Substitutions in a minibinder against QueE

The target is 7-carboxy-7-deazaguanine synthase (QueE) from Hyperthermus butylicus. Its site is built mostly from loops and helices, and combines a hydrophobic patch with many charged side chains.

Target sequence: MSRSARRKTSALNTVLRVVEVFASIQGEGPFTGTYSVFVRLAGCNLRCPFCDTRYAWSLEAGKPLGVEELVEEIARYEPSLVVITGGEPLLQRHPLNSLVEGLESLGLRVQLETNGILPAPARDEQLWRVYHVVSPKDVPVRVPGAKLHPSWVDYARATGRAWFKFLVANEQHVREVAEYVAKLGIPRSRVYIMPLTPEKLDMKELLELHSRIASLAVKWRLNFSPRLHLLVQLP

Starting binder, 99 residues: SEFLRLAKIYQRAAERALRKGDYEKAVYYLYMVAELALEKGDLELAIEYLEKAAEIAQRANLRELEARVYELLARVYEALGDKEKAEEYRRKAEEIREG

The two are predicted to dock like this:
């Protein structure tokens, strides 16, 4: 079988619906500041009122790309981190595992962003070996249908490769997060609180929100996640 | 004050959302203002923003958000000692979730 014929067959079985691929910095969570390539996958199982990437909600927003082609595109950026985000990337779980396999074969470090509704990776999945930032939307922001799958806590405990990031706007939200993670047995070292940030804020407003939520993170002994890309005006 | 500055951030975000016809986002940010007001004990301000949020949610047929707004209104009226209004809003939220 020629290389051309094999690629055609693989394309039928390993296609991702991709909204955009771009280089920037990771502005949030434990890898904040890392030179990254972002791969935004189409489709989401939530309709959060505060979502700033609504253009990724529909699978139709994504262009079909073969996994091998996508790996080559990503590699040309020479990223320090590949951030797979979306919508909800786990809606395309099967071809996503193929993408992860290709990226890992090149020695590229991968981080997934997920709302945690779908189950954590199984031990035999390629996704088992990558990093995960899980952003539950049931607490404190209470998006309907956003229940965190309990396997994420088990996965985090077994592997040490998952962190939990929560959008908060006030101290009552932080109290709710603290109670939620304590009940689930998630250690504080794995928990980030991040400012619920409306679009189109000026720099003074951005700094005000960051200052308030960072102060609450210190008070409650939780990690703080900035929205660093907003502060430095990067995509 | 810090409270006023933060409340203005979400209030202005709600106004921008309204101008764009994004009623879901507008209701959500008005709800955030009300939560900040409640945190500071300004129950009258909380009611003002929640009633505005409820009106928008009802007119825009945002049933889940409308129920959530009514649930917070019930909590605010309970804090005021107005048990009749608190029960009224709890029933309004319940009717939406049943229906």
């Amino acid at each position: 079988m020629s290389r051309s014929a094999r690629r055609k067959t693989s394309a039928l079985n390993t296609v991702l619906r991709v909204v955009e691929v771009f280089a920037s910095i990771q502005g949030e969570g434990p890898f904040t500041g890392t030179y990254s390539v972002f791969v935004r996958l189409a489709g989401c199982n939530l309709r959060c009122p505060f979502c700033d990437t609504r253009y990724a909600w529909s699978l139709e927003a994504g262009k079909p790309l073969g996994v091998e082609e996508l790996v080559e595109e990503i590699a040309r950026y020479e990223p320090s981190l590949v951030v797979i985000t979306g919508g909800e990337p786990l809606l395309q779980r099967h071809p996503l595992n193929s993408l992860v396999e290709g990226l890992e074969s090149l020695g590229l470090r991968v981080q997934l962003e997920t709302n945690g509704i779908l189950p954590a990776p199984a031990r035999d999945e390629q996704l088992w070996r990558v990093y995960h930032v899980v952003s539950p939307k049931d607490v404190p922001v209470r998006v309907p249908g956003a229940k965190l799958h309990p396997s994420w806590v088990d996965y985090a405990r077994a592997t040490g490769r998952a962190w939990f990031k929560f959008l908060v706007a006030n101290e009552q939200h932080v109290r709710e997060v603290a109670e939620y993670v304590a009940k689930l047995g998630i250690p504080r070292s794995r928990v980030y609180i991040m400012p619920l940030t409306p679009e189109k804020l000026d720099m003074k407003e951005l700094l005000e929100l960051h200052s308030r939520i960072a102060s609450l993170a210190v008070k409650w002994r939780l990690n703080f996640s900035p929205r660093l890309h907003l502060l430095v005006q990067l995509p | 004050s810090e409270f006023l500055r933060l409340a203005k951030i979400y209030q202005r975000a709600a106004e921008r959302a309204l101008r764009k016809g994004d009623y879901e986002k507008a209701v959500y940010y008005l709800y955030m203002v009300a939560e900040l007001a409640l945190e500071k004990g300004d129950l009258e301000l909380a009611i003002e923003y929640l009633e505005k949020a409820a009106e928008i949610a009802q007119r825009a047929n945002l049933r889940e958000l409308e129920a959530r707004v009514y649930e917070l209104l019930a909590r605010v009226y309970e804090a005021l000692g107005d048990k009749e209004k608190a029960e009224e809003y709890r029933r309004k939220a319940e009717e939406i979730r049943e229906g």

Binder helix 1 lies along target Pro198, Leu201, Glu205, Glu208, Leu209 and Arg212. Helix 2 spans the site from target Pro49 past Leu196 to His173, and helix 4 meets the target loop around Arg142. All structures and outcomes here are computed predictions, untested by experiment. Each mutant is compared with the template, the best design up to that point.

1. M32I. Binder Met32, in helix 2, touches target His173. The substitution is expected to enhance affinity, and the mutant becomes the template. Ile32 rests against target Ala169 and Leu196 instead, while binder Glu35 gains a hydrogen bond to target Asn170. The shorter, branched side chain probably suits this nonpolar surface better than flexible methionine.

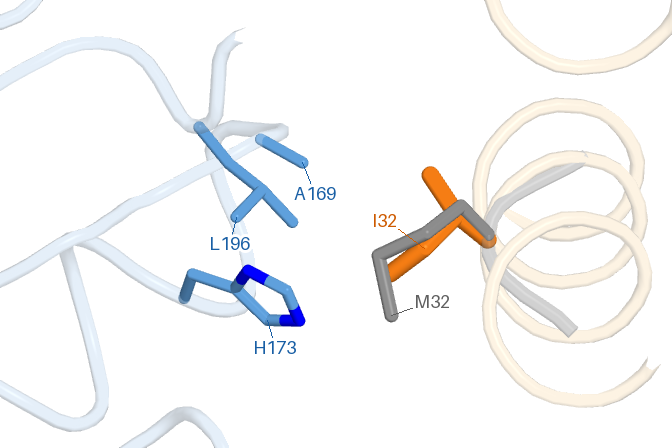
M32I, with the old side chain in gray, the new one in orange, and target Ala169, His173 and Leu196 in blue. The close-ups each come from a single predicted structure, whose polar contacts are dashed; the description keeps to bonds found in a majority of the models.

2. I32L + A67E. Binder Ile32 contacts target Ala169 and Leu196; Ala67, in helix 4, has no steady partner on the target. Predicted affinity is essentially unchanged, and the template stays. Leu32 reaches the same residues as its isomer, which may explain the tie. Binder Tyr10 loses target Leu209, while binder Tyr31 gains a hydrogen bond to target Arg142.

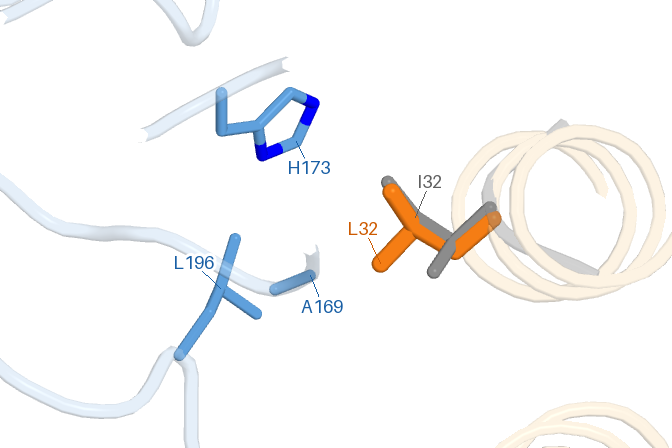
I32L beside target Ala169, His173 and Leu196.

3. I32L + L72M. Binder Ile32 sits against target Ala169 and Leu196, whereas Leu72 in helix 4 makes no lasting target contact. A slight predicted loss follows, and the mutant is dropped. Leu32 keeps those partners and Met72 finds none. Binder Tyr10 again leaves target Leu209, but it did so in mutant 2 without a net penalty, so the cause is unclear.

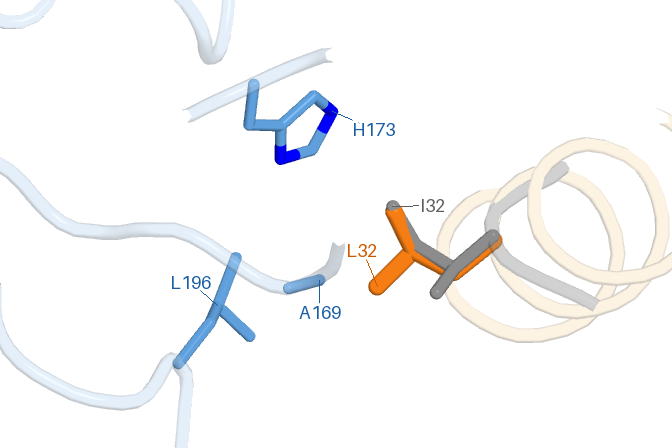
I32L with target Ala169, His173 and Leu196.

4. I32L + L36M. In binder helix 2, Ile32 touches target Ala169 and Leu196, and Leu36 touches target Asn170. The pair is expected to reduce affinity slightly and is not kept. Both new side chains retain these contacts, but binder Glu35 loses its hydrogen bond to target Asn170 and its close fit against His173. Disturbing this neighbor may contribute.

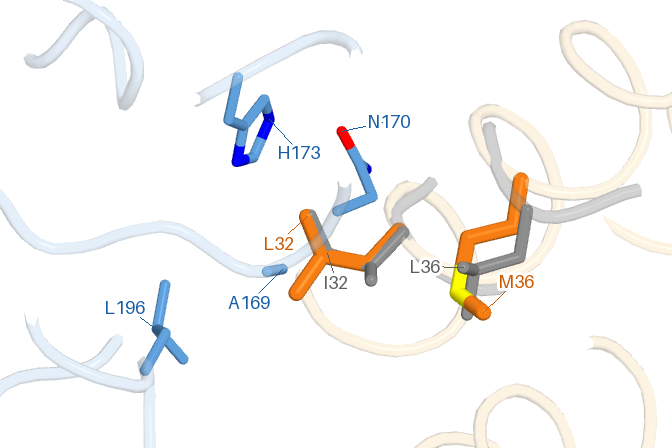
I32L + L36M near target Ala169, Asn170, His173 and Leu196.

5. I32L + R68Y. Binder Ile32 meets target Ala169 and Leu196. Binder Arg68, in helix 4, hydrogen-bonds to the backbone of target Val141 but lies against Arg142, another positive charge. The prediction is neutral, so the template stands. Tyr68 leans on target Arg142 and bonds to its backbone, and binder Glu35 forms a salt bridge with that arginine. Any relief from repulsion may be offset as binder Arg75 comes near the same charge.

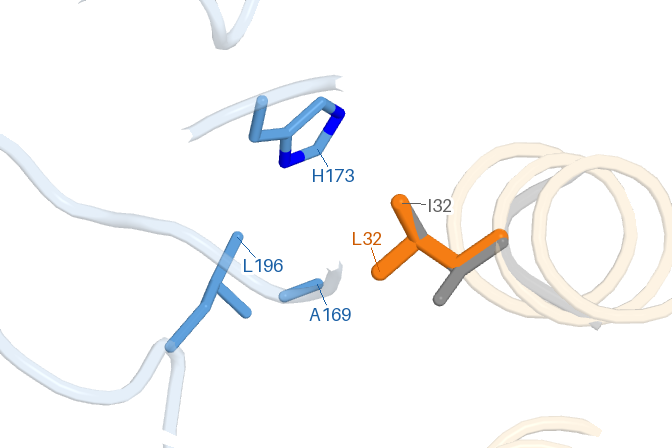
I32L facing target Ala169, His173 and Leu196.

6. E24D. Binder Glu24, early in helix 2, touches target Pro49. The result is a slight predicted gain, and this mutant becomes the template. Asp24 keeps that contact and takes over the salt bridge to target Arg54 from binder Asp22. The shorter acid may sit better here, though new contacts elsewhere could also help: binder Tyr10 with target Leu196, and binder Lys20 with target Glu199.

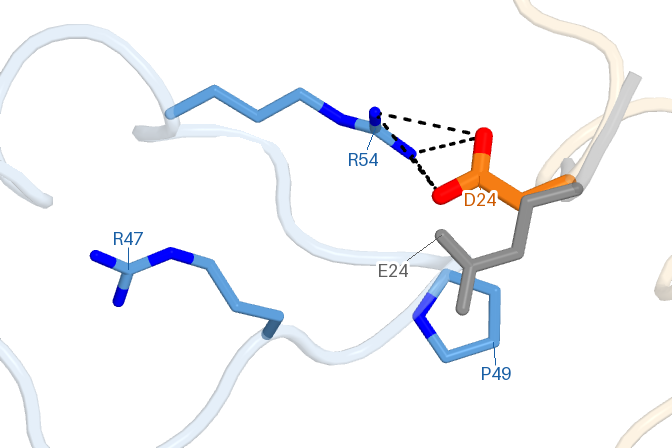
E24D with target Arg47, Pro49 and Arg54.

7. D24E + I32L + E71Q. Binder Asp24 engages target Pro49 and Arg54, Ile32 engages target Ala169 and Leu196, and Glu71 in helix 4 has no stable target contact. This combination is expected to reduce affinity and is set aside. Glu24 and Leu32 preserve their partners, and Gln71 gains none. Binder Tyr10 no longer nestles against target Leu196 and Leu209, a possible cost that cannot be assigned to one substitution.

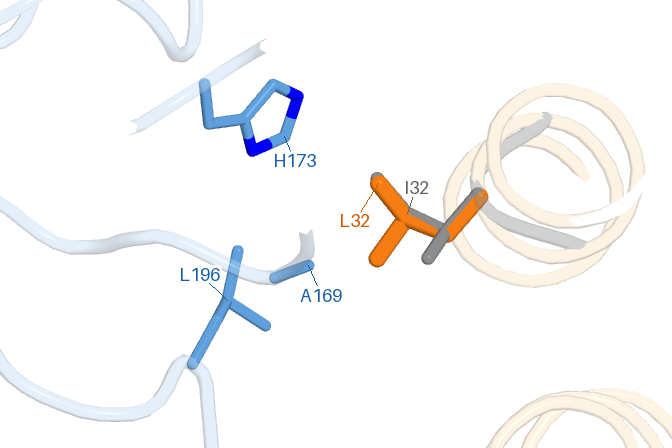
I32L alongside target Ala169, His173 and Leu196.

8. D24E + I32L + R63E. Binder Asp24 contacts target Pro49 and Arg54, and Ile32 target Ala169 and Leu196; Arg63 in helix 4 has no regular target partner. The outcome is a predicted loss, leaving the template in place. Glu24 cedes target Arg54 to binder Asp22, and binder Glu2 loses its salt bridge to target Arg212. Glu63 makes no steady contact, so any effect of its reversed charge is probably indirect.

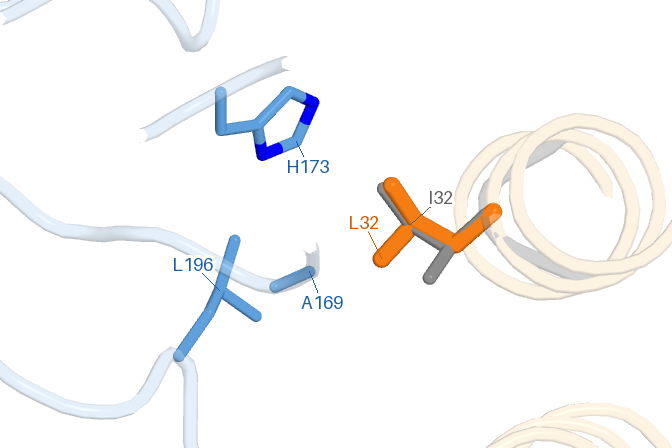
I32L and nearby target Ala169, His173 and Leu196.

9. L6F + I9H + D24W + Y29M. In binder helix 1, Leu6 touches target Glu208, Leu209 and Arg212, and Ile9 touches target Leu201, Glu205 and Glu208. In helix 2, Asp24 meets target Pro49 and Arg54, and Tyr29 meets target Pro198. The predicted loss is large, and nothing is carried forward. Phe6 keeps its partners, and His9 hydrogen-bonds to target Glu205. Trp24 trades the salt bridge for contact with target Val141 and Pro144, while Met29 shifts to target Phe50. Binder Tyr10 loses its fit against target Ala169 and Leu196. The altered shapes likely disrupt the hydrophobic center, but no substitution can be singled out.

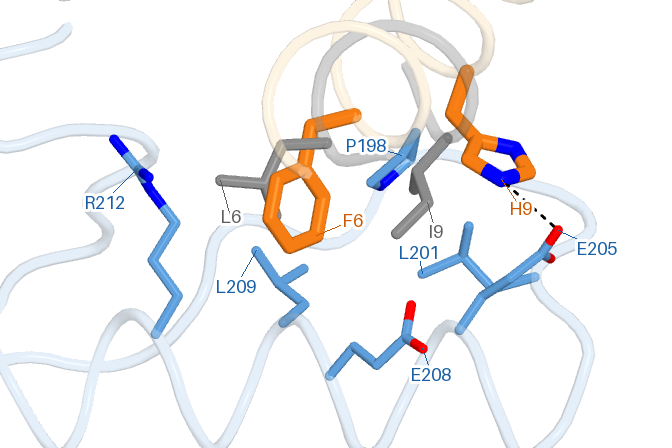
L6F + I9H among target Pro198, Leu201, Glu205, Glu208, Leu209 and Arg212.

10. D24E + I32L + E64D. Binder Asp24 lies by target Pro49 and Arg54, Ile32 by target Ala169 and Leu196, and Glu64, in helix 4, by target Pro144. Together the substitutions are expected to reduce affinity, so the template holds. Leu32 and Asp64 keep their contacts, but Glu24 lacks the salt bridge. Binder Tyr10 loosens from target Leu196 and Leu209, and binder Lys20 parts from target Glu199. These losses may add up.

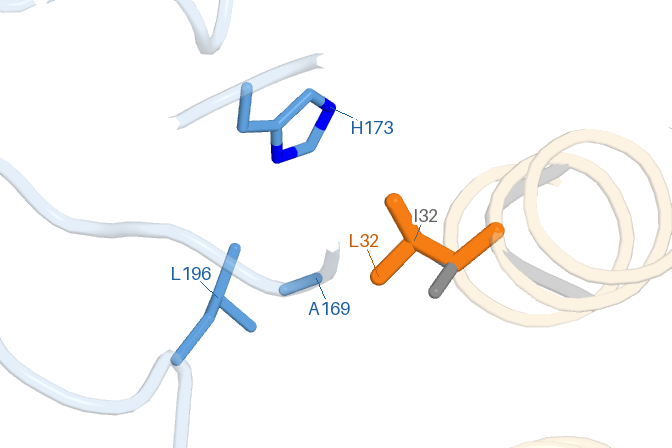
I32L next to target Ala169, His173 and Leu196.

11. F3M + D24E + I32L + R68L. Binder Phe3, in helix 1, has no steady target partner. Asp24 contacts target Pro49 and Arg54, Ile32 contacts target Ala169 and Leu196, and Arg68 bonds to the target Val141 backbone near Arg142. A slight predicted gain makes this mutant the template. Met3 remains unengaged, Glu24 and Leu32 keep their partners, and Leu68 lies against target Arg142. Because D24E + I32L accompanied losses in mutants 7, 8 and 10, the benefit plausibly comes from the other substitutions. Replacing charge repulsion with nonpolar contact at position 68 is a reasonable explanation, although R68L is not separated from F3M, and the Tyr68 mutant only tied.

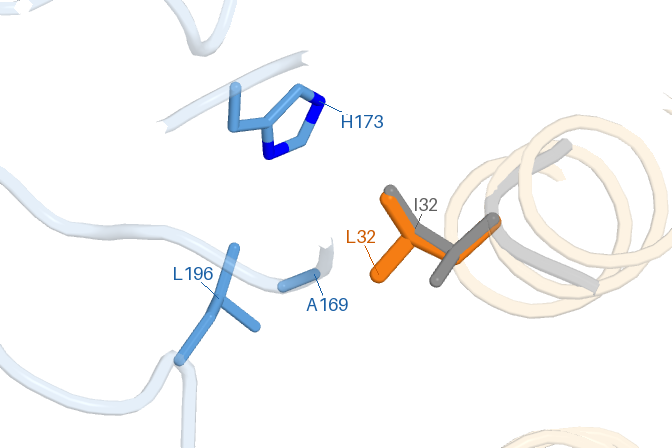
I32L shown with target Ala169, His173 and Leu196.

12. L6I. Binder Leu6, in helix 1, touches target Leu209 and Arg212. No appreciable change in affinity is predicted, and the template stays. Ile6 keeps both and adds target Glu208, suggesting that either aliphatic shape fits. Binder Glu24 loses its salt bridge to target Arg54 with no evident net cost.

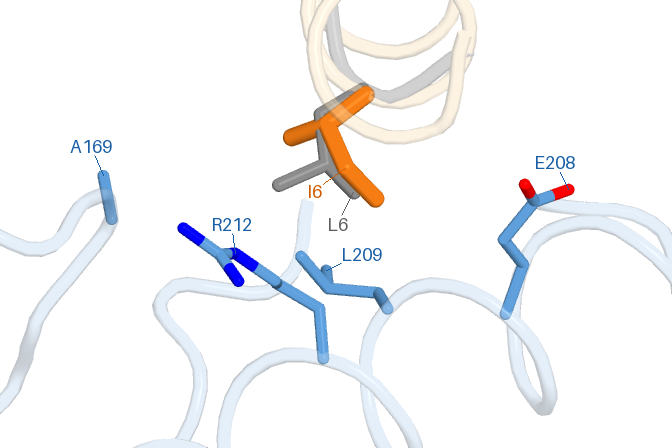
L6I with target Ala169, Glu208, Leu209 and Arg212.

13. D22W. Binder Asp22, in the loop after helix 1, forms a salt bridge with target Arg54. Predicted affinity stays about level, and the substitution is not adopted. Trp22 rests on target Glu199, which gains a hydrogen bond from binder Tyr29 but loses its salt bridge with binder Lys20. The exchanges appear to cancel.

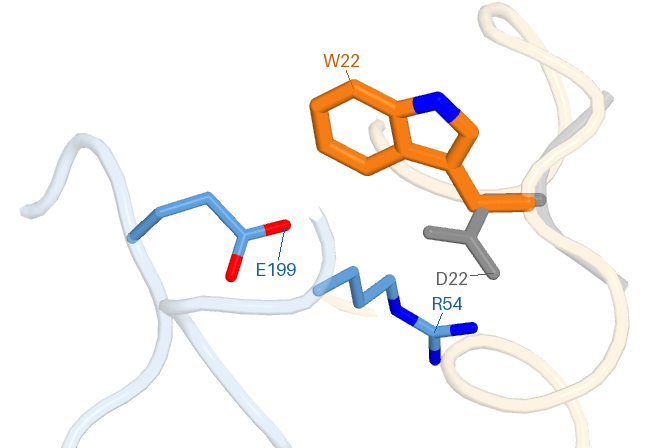
D22W with target Arg54 and Glu199.

14. M3F + E24D + E71D. Binder Glu24 contacts target Pro49 and Arg54; Met3 and Glu71 have no persistent target contacts. The mutant is predicted to roughly match the template, which is retained. Asp24 holds the same partners, and Phe3 and Asp71 acquire none. This hints that position 3 mattered little in mutant 11.

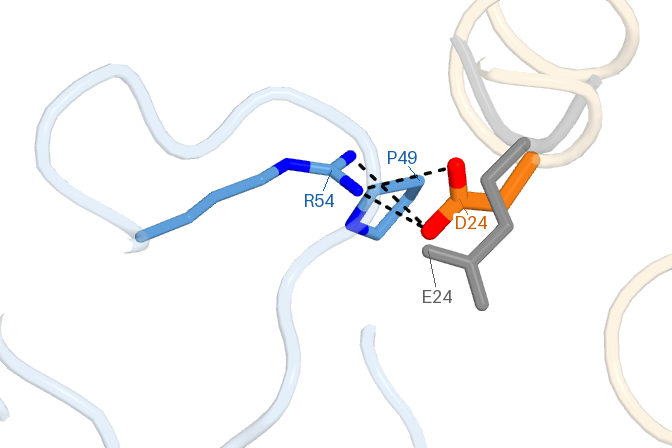
E24D beside target Pro49 and Arg54.

15. E24D. Binder Glu24 touches target Pro49 and pairs with Arg54. The expected effect on affinity is negligible, and the template is kept. Asp24 holds the salt bridge but loses the proline contact. Unlike in mutant 6, the glutamate already reaches target Arg54, so shortening it may have little to add.

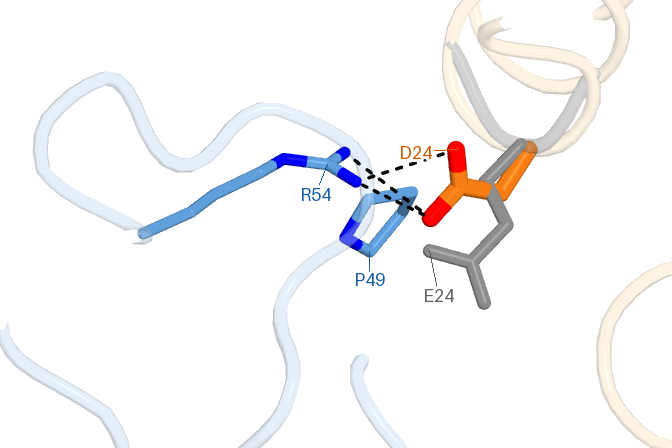
E24D near target Pro49 and Arg54.

The best design overall is mutant 11. It differs from the start by F3M + M32L + R68L and shows a large predicted gain over it.

Final sequence: SEMLRLAKIYQRAAERALRKGDYEKAVYYLYLVAELALEKGDLELAIEYLEKAAEIAQRANLRELEALVYELLARVYEALGDKEKAEEYRRKAEEIREG

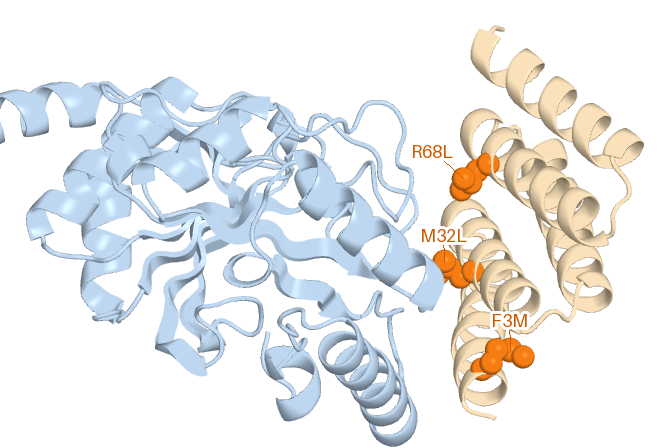
The whole final complex, with the target in pale blue, the binder in pale orange, and side chains that differ from the start as orange spheres.

The predictions favor a hydrophobic center in which binder Leu6, Ile9, Tyr10, Tyr28, Tyr29 and residue 32 cover target Pro49, Phe50, Ala169, Leu196, Pro198, Leu201 and Leu209. Tyr10 and Tyr28 also hydrogen-bond to the target backbone, though neither is varied here. Binder position 32 prefers a branched aliphatic side chain: isoleucine improves on methionine, and leucine reaches the same surface. Position 6 accepts either isomer.

Around this center, the predictions favor complementary charge. Either acid at binder position 24 can pair with target Arg54, basic residues on helix 1 face target Glu199, Glu205 and Glu208, and binder Glu2 and Glu39 face target Arg212. Beside target Arg142, an uncharged residue such as leucine at binder position 68 appears preferable to arginine, although it is tested only in combination. The predictions argue against placing bulky aromatics at binder positions 6 and 24 while also replacing Ile9 and Tyr29, and they show no clear benefit from changing positions that lack steady contact with the target.